Editing a minibinder against 8-oxo-dGTP diphosphatase

Target, an actinomycete 8-oxo-dGTP diphosphatase or one domain of it: MSSPIRVVGAVFVDGNRFLACRKAAGKSLAGMWEFPGGKIEEGETPKQALAREIEEELSVIATVGDKVTTTVYEYDFATIELTTFLCTIESGDLTLSDHDAIRWVSPAEAQELDWAPADIPAVKLVSSRL

Starting minibinder, 68 residues: QFSPAELEILKEAARESYRYEQRRIAEAEKTDPEEAARLKARLEAVFERGGRLYAPYWFDEDGNLVSQ

This is the structural model for those sequences.
């Protein structure tokens, strides 16, 4: 088993809905939905990495809160260790750069989306808690 | 590491992710038989030789927990 790539993802909750982002063409898993985020870079804590990635990808400043879960999924192309955190938007307007769509989904609506496998456990956990 | 309720969530996730892996194999069969064969062998190894879709837990092709 190859060493996992450490990735962080943001769970934004608004009422009974949470934010889903669709991966753009040309990305791995293009067309599938995920929590926004990215790789932890050298010298960063997980929360620092997530704050940086959210600003880069969505053009907002977010507060990174409590951890939702950490799971490891083995794709054929990489092993991903995904740590998700509850987040709140502090400022800015959502502007997409790496994703081609966003959607605020209830638990029922989330089931309609084709989620990246690495994200599925967090989707179900968040859904069970709303 | 996971509560009983969380483990049930992982079983459901495993079933969904298995469908994803099957779709990848089917798509590859259309255009790249060597890649399709590689993907099939890898998925079989997950179920036969102790690979896992959601570490540290092991799930069969129906999403049932088979080992820790």
């Amino acid at each position: 088993m190859s060493s996992p790539i450490r990735v962080v993802g943001a769970v934004f909750v608004d009422g009974n809905r949470f934010l889903a982002c669709r991966k753009a063409a040309g990305k791995s898993l293009a067309g599938m939905w995920e929590f926004p985020g990215g790789k932890i870079e050298e010298g960063e804590t997980p929360k620092q990495a997530l704050a940086r990635e959210i600003e880069e990808e969505l053009s907002v400043i977010a507060t990174v809160g409590d951890k939702v879960t950490t799971t490891v999924y083995e794709y054929d192309f990489a092993t991903i260790e995904l740590t998700t955190f509850l987040c709140t938007i502090e400022s800015g307007d959502l502007t997409l750069s790496d994703h081609d769509a966003i959607r605020w989904v209830s638990p029922a609506e989330a089931q309609e989306l084709d989620w990246a496998p690495a994200d599925i456990p967090a989707v179900k956990l968040v859904s069970s808690r709303l | 590491q996971f509560s009983p309720a969380e483990l049930e969530i992982l079983k459901e996730a495993a079933r969904e992710s298995y469908r994803y892996e099957q779709r990848r194999i089917a798509e590859a069969e259309k255009t790249d038989p060597e890649e399709a064969a590689r993907l099939k062998a890898r998925l079989e190894a997950v179920f036969e030789r102790g690979g896992r879709l959601y570490a540290p837990y092991w799930f069969d092709e129906d999403g049932n927990l088979v080992s820790q």

The site combined a helical patch on the target, including Ile120, Pro121, Lys124, Leu125 and Arg129, with a strand carrying Val72, Tyr73 and Glu74, followed by Asp76 in a loop. The binder laid its first helix across the patch, faced Glu74 and Asp76 with its second, and met the target strand with a short strand of its own. All structures and binding outcomes here were computed, not measured.

1. The first mutant combined E12S, R52Y, L53R and A55D. Binder Glu12 had formed a salt bridge with target Lys124, while Arg52, Leu53 and Ala55 had touched target Met1, Tyr73 and Val72, respectively. Together the edits helped predicted binding, and were kept. Ser12 only grazed Lys124, but Tyr52 lay against Tyr73, and Arg53 and Asp55 made backbone hydrogen bonds with Val72 and Thr70. The strand pairing had slipped by two residues, probably to a better fit, though no single edit could be credited.

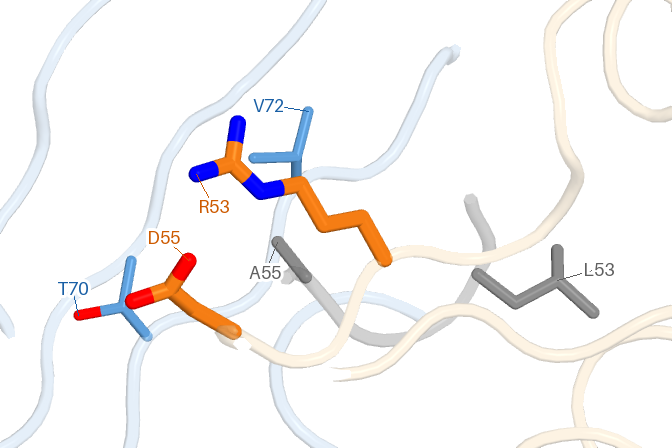
L53R and A55D beside target Thr70 and Val72, with the old binder laid onto the new pose, old side chains gray, new ones orange and target residues blue. Only one of the repeated predictions is pictured each time, with dashes for its possible hydrogen bonds; the description keeps to bonds found in a majority of the models.

2. Next came F2R, R24K, L39I and R49Y. Binder Phe2 had rested on target Leu125, Arg24 had paired with Asp76, Leu39 had brushed Asp76, and Arg49 had paired with Glu74. Relative to the best design so far, the predicted interaction was far weaker. The binder shifted, Arg2 hydrogen-bonded to target Thr69 and Thr70, and Lys24 and Tyr49 found no lasting partners. Losing a hydrophobic contact and two salt bridges plausibly contributed.

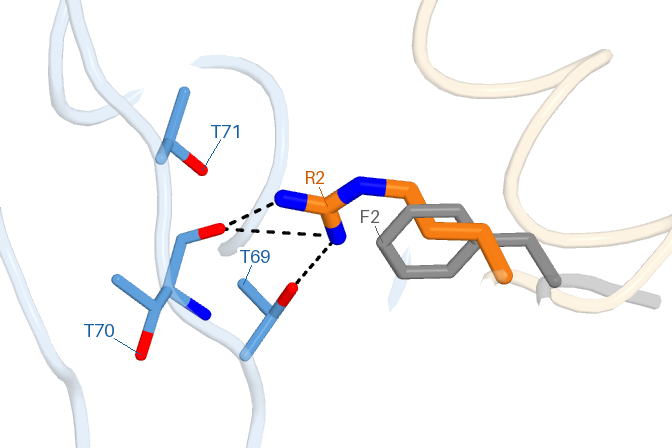
F2R near target Thr69, Thr70 and Thr71, with the old binder laid onto the new pose.

3. Q1N shortened the binder's first residue, which had made no stable target contact. Predicted affinity held about steady, and the edit was not kept. Asn1 also stayed free, as one might expect of a similar amide at a chain end.

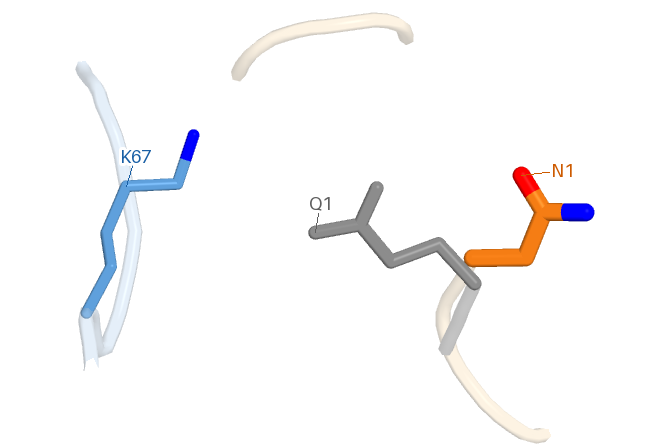
Q1N with target Lys67.

4. This mutant carried S3T, E6D and S67E. Of the old binder residues, only Glu6 had engaged the target, touching Leu125 and pairing with Arg129. The combination enhanced predicted affinity and was carried forward. Asp6 kept both contacts, while Thr3 and Glu67 made none. Binder Ser17 regained target Tyr73, but Arg42 lost its salt bridge to Asp76, so the contacts offered no clear explanation.

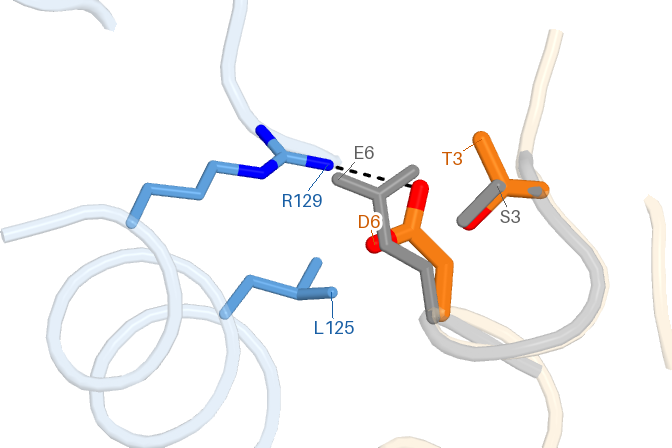
E6D and S3T with target Leu125 and Arg129.

5. V46R replaced a valine in the binder's second helix that had leaned on target Glu74. The predicted strength of binding shrank. Arg46 reached target Tyr73 and the backbone of Glu74 without forming a salt bridge, and binder Ser17 lost Tyr73. The long side chain may have disturbed the fit around that ring.

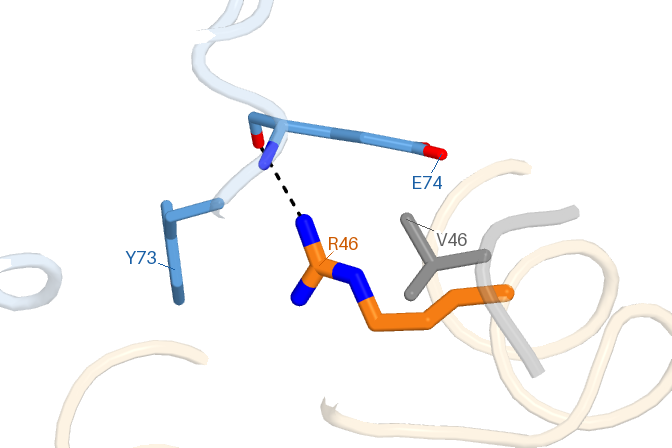
V46R beside target Tyr73 and Glu74.

6. Here V46R was joined by Q22E and G50Y. Binder Val46 had touched target Glu74, whereas Gln22 and Gly50 had no regular partners. The set appeared strongly unfavorable to predicted binding. Arg46 hydrogen-bonded to target Tyr73, Tyr50 skimmed Glu74, and the binder moved, losing the Phe2 contact with Leu125 and the Arg24 bridge to Asp76. Two larger side chains near the target strand may have been hard to accommodate.

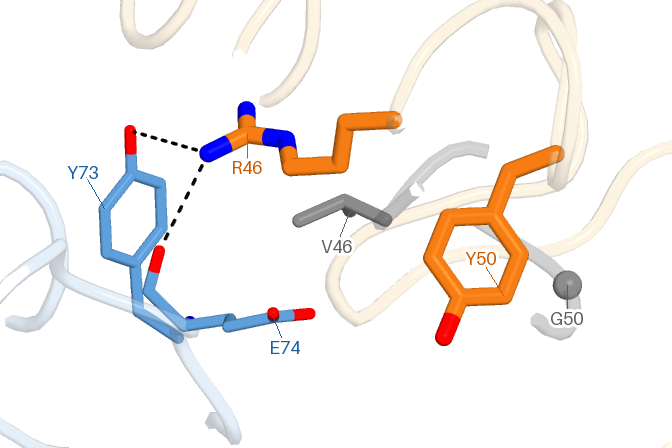
V46R and G50Y beside target Tyr73 and Glu74.

7. Now consider G50Y alone, at a loop glycine just before the binder's strand that had not held the target. It hurt predicted binding severely, and the mutant could not be placed reliably. Glycine permits backbone angles and tight spaces that tyrosine does not, which could explain why both mutants carrying this edit fared badly.

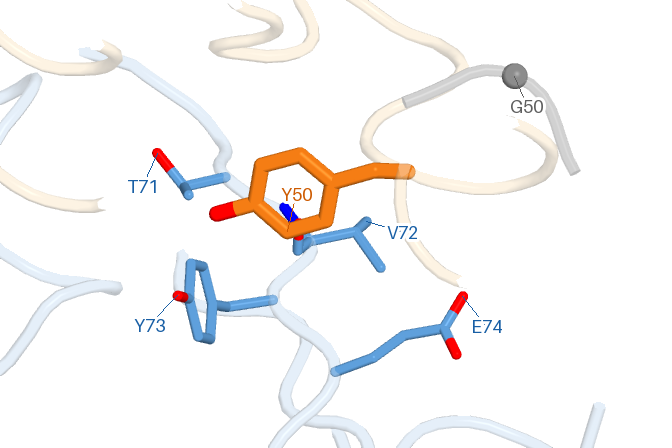
G50Y, laid onto the earlier design's pose, near target Thr71, Val72, Tyr73 and Glu74.

8. The next edits were S12E, S17A, R53K and D55G. Binder Ser12 had touched target Lys124, Ser17 had touched Tyr73, and Arg53 and Asp55 had paired with Val72 and Thr70. The modelled interaction was neither clearly stronger nor weaker, so the best design so far stood. Glu12 only brushed Lys124, and Ala17 still met Tyr73. Lys53 and Gly55 retained the strand's hydrogen bonds, presumably because these used backbone atoms.

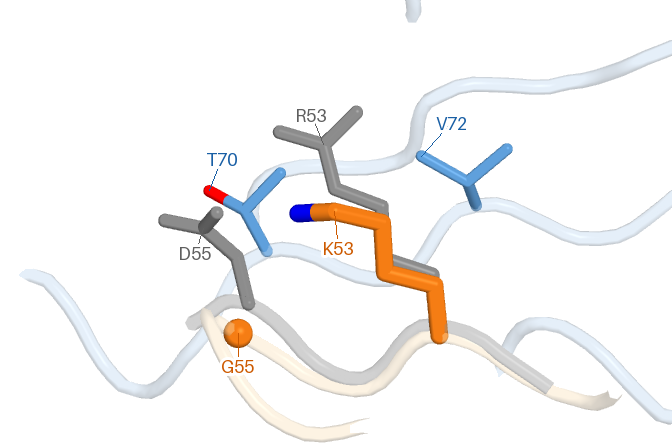
R53K and D55G opposite target Val72 and Thr70.

9. Y52R restored the starting arginine where binder Tyr52 had lain against target Tyr73. Predicted affinity fell sharply. Arg52 still touched Tyr73 and even added a hydrogen bond, suggesting that a flexible, charged chain was a poor substitute for a broad ring here.

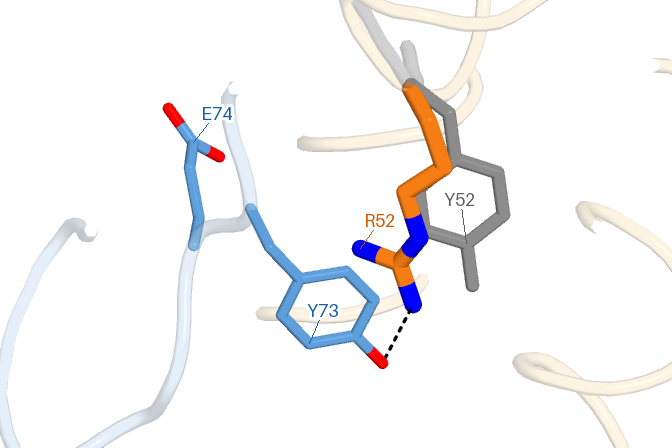
Y52R beside target Tyr73 and Glu74.

10. This mutant combined R24K, V46R and P56D. Binder Arg24 had paired with target Asp76, Val46 had touched Glu74, and Pro56 had no steady partner. The combination was roughly neutral for predicted affinity and was not adopted. Lys24 kept the salt bridge, binder Arg38 and Arg42 also reached Asp76, and Arg46 bonded to the Glu74 backbone. Since V46R alone had been detrimental, the other edits may have offset it.

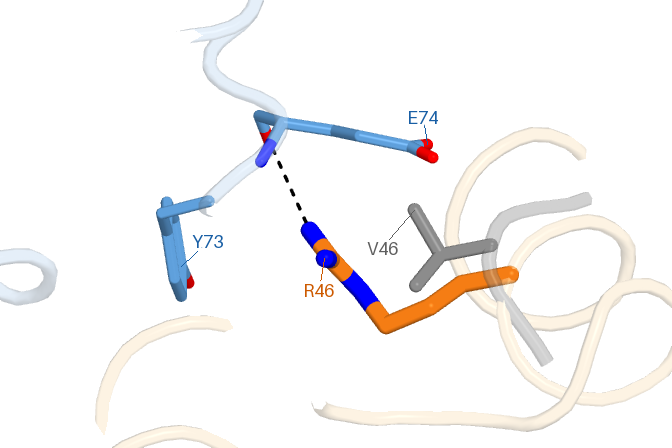
V46R with target Tyr73 and Glu74.

11. D6E, S17A and R53K altered binder residues that had contacted target Leu125 and Arg129, Tyr73, and Val72, respectively. Predicted binding strength dropped steeply. All three replacements kept those contacts, although binder Ile9 lost Leu125 and Ala13 lost Ile120. The first helix may have loosened, but the contacts hardly explained so large a fall, especially as S17A and R53K had been tolerated in mutant 8.

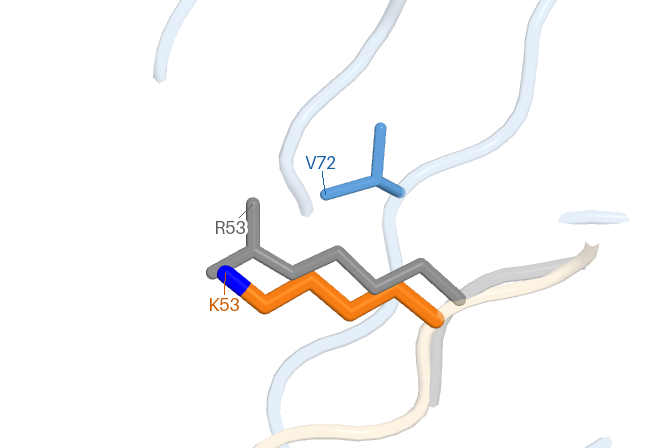
R53K opposite target Val72.

12. S17W, R23N, R24N and Y52W came together. Binder Ser17 and Tyr52 had both touched target Tyr73, Arg24 had paired with Asp76, and Arg23 had been free. The set proved highly unfavorable in the prediction, which gave no trustworthy placement. Two tryptophans may have crowded Tyr73, and asparagine could not supply the charge facing Asp76, but these effects were not separated.

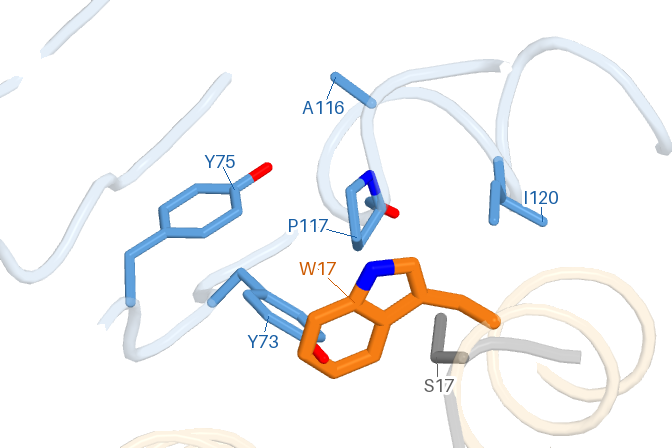
S17W, laid onto the earlier design's pose, among target Tyr73, Tyr75, Ala116, Pro117 and Ile120.

13. Take next D6E, S12E, V46L and R53K. Binder Asp6 had met target Leu125 and Arg129, Ser12 had met Lys124, Val46 Glu74, and Arg53 Val72. Predicted binding was essentially unchanged, and the edits were set aside. Leu46 preserved the Glu74 contact, Glu6 and Lys53 kept their partners, and Glu12 just reached Lys124. A somewhat larger aliphatic residue thus seemed acceptable at 46, at least in this company.

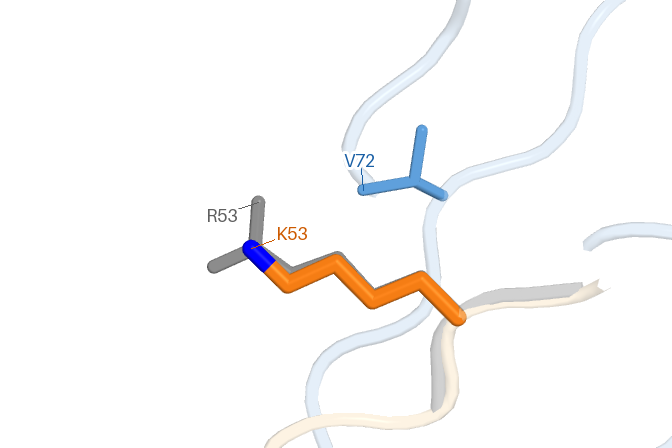
R53K beside target Val72.

14. F2P, D6Y, E16W and S17N changed the binder's first helix and the loop before it. Phe2 and Asp6 had touched target Leu125, Asp6 and Glu16 had paired with Arg129 and Lys124, and Ser17 had met Tyr73. The expected interaction became much weaker. Pro2 lost the target, Tyr6 stayed on Leu125, Trp16 spread over Gln111, Ile120 and Lys124, and Asn17 moved to Pro117. The added aromatic surface apparently did not repay the lost contacts, including both salt bridges.

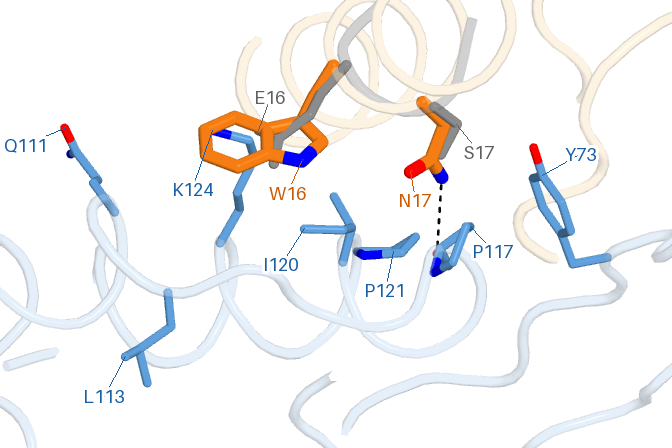
E16W and S17N among target Tyr73, Gln111, Pro117, Ile120 and Lys124.

15. This mutant carried A13E, E35K, R49A and D55E. Binder Ala13 had nestled among target Ile120, Pro121 and Lys124, and Glu35 had sat near the like-charged Asp76. Arg49 had met Met1 and Glu74, and Asp55 had paired with Thr70. Predicted affinity fell heavily, with no dependable binding arrangement. Forcing glutamate into Ala13's snug, largely nonpolar space was a plausible cause, as was removing the Glu74 salt bridge.

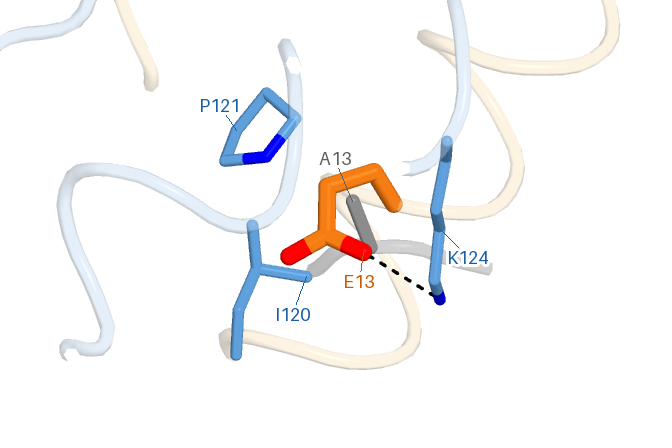
A13E against target Ile120, Pro121 and Lys124.

16. P56D was tried alone, just past the binder's strand, where Pro56 had made no lasting target contact. It enhanced predicted affinity and was kept. Asp56 made no contact either, but its neighbor Asp55 gained a salt bridge to target Lys67 and a hydrogen bond to Thr69, which binder Phe2 now also touched. Removing the rigid proline probably let the loop turn Asp55 toward these partners.

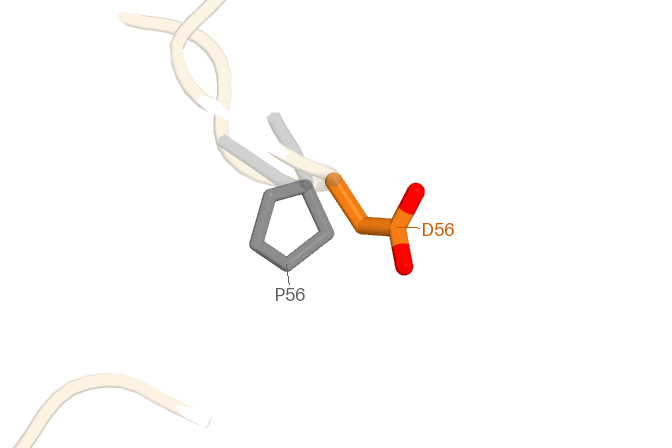
P56D, with no target residue close enough to be drawn.

17. Y52I put a branched aliphatic residue where binder Tyr52 had rested on target Tyr73. The predicted strength of binding shrank. Ile52 still touched the ring, so contact alone seemed insufficient. As with arginine, the likely deficit was tyrosine's flat aromatic face.

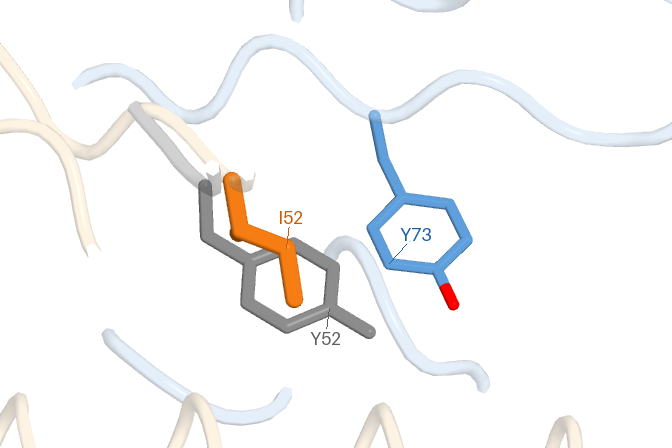
Y52I against target Tyr73.

18. D6E lengthened binder Asp6, which had touched target Leu125 and paired with Arg129. The edit seemed inconsequential for predicted binding and was not kept. Glu6 preserved both contacts, although binder Ile9 and Glu16 lost some packing. Either acid apparently served in this background.

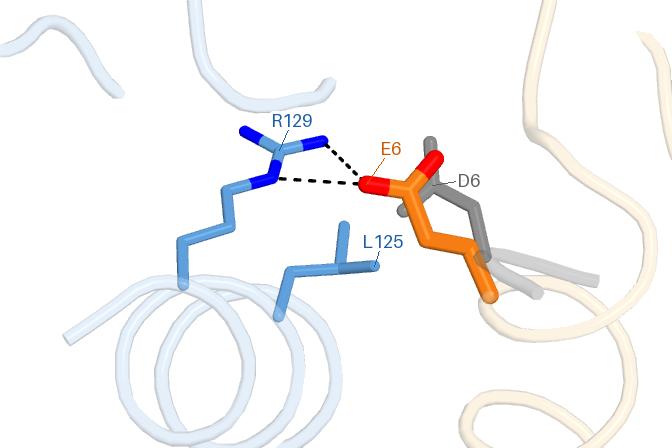
D6E with target Leu125 and Arg129.

The best design overall was mutant 16, predicted to bind far better than the start, with a confidently modelled interface. It carried S3T, E6D, E12S, R52Y, L53R, A55D, P56D and S67E.

Final sequence: QFTPADLEILKSAARESYRYEQRRIAEAEKTDPEEAARLKARLEAVFERGGYRYDDYWFDEDGNLVEQ

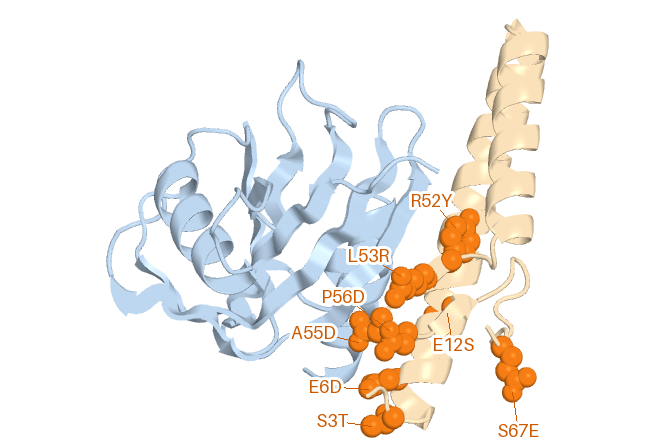
The whole final complex, with the target pale blue, the binder pale orange and side chains that differ from the start as orange spheres.

Against this target, the predictions favored a nonpolar binder face of Phe2, Ile9, Leu10 and Ala13 over the target's helical patch, with Tyr20 on Met32 and Pro117. Around it, the better models placed acids at binder positions 6 and 16 against target Arg129 and Lys124, and positive charges at 24, 42 and 49 against Asp76 and Glu74. Much of this rested on persistent contacts and combined edits, so individual contributions remained uncertain.

Along the target strand, the predictions favored tyrosine at binder position 52 against Tyr73, a modest aliphatic residue at 46, and backbone pairing from 53 and 55 to Val72 and Thr70, with Tyr54 on Thr71 and Pro121. They preferred aspartate to proline at 56, apparently freeing Asp55 to reach target Lys67. Single edits argued against tyrosine in place of Gly50, arginine at 46, and arginine or isoleucine at 52. Combined edits suggested, less firmly, avoiding bulk at 13 and 17 and the loss of the surrounding salt bridges.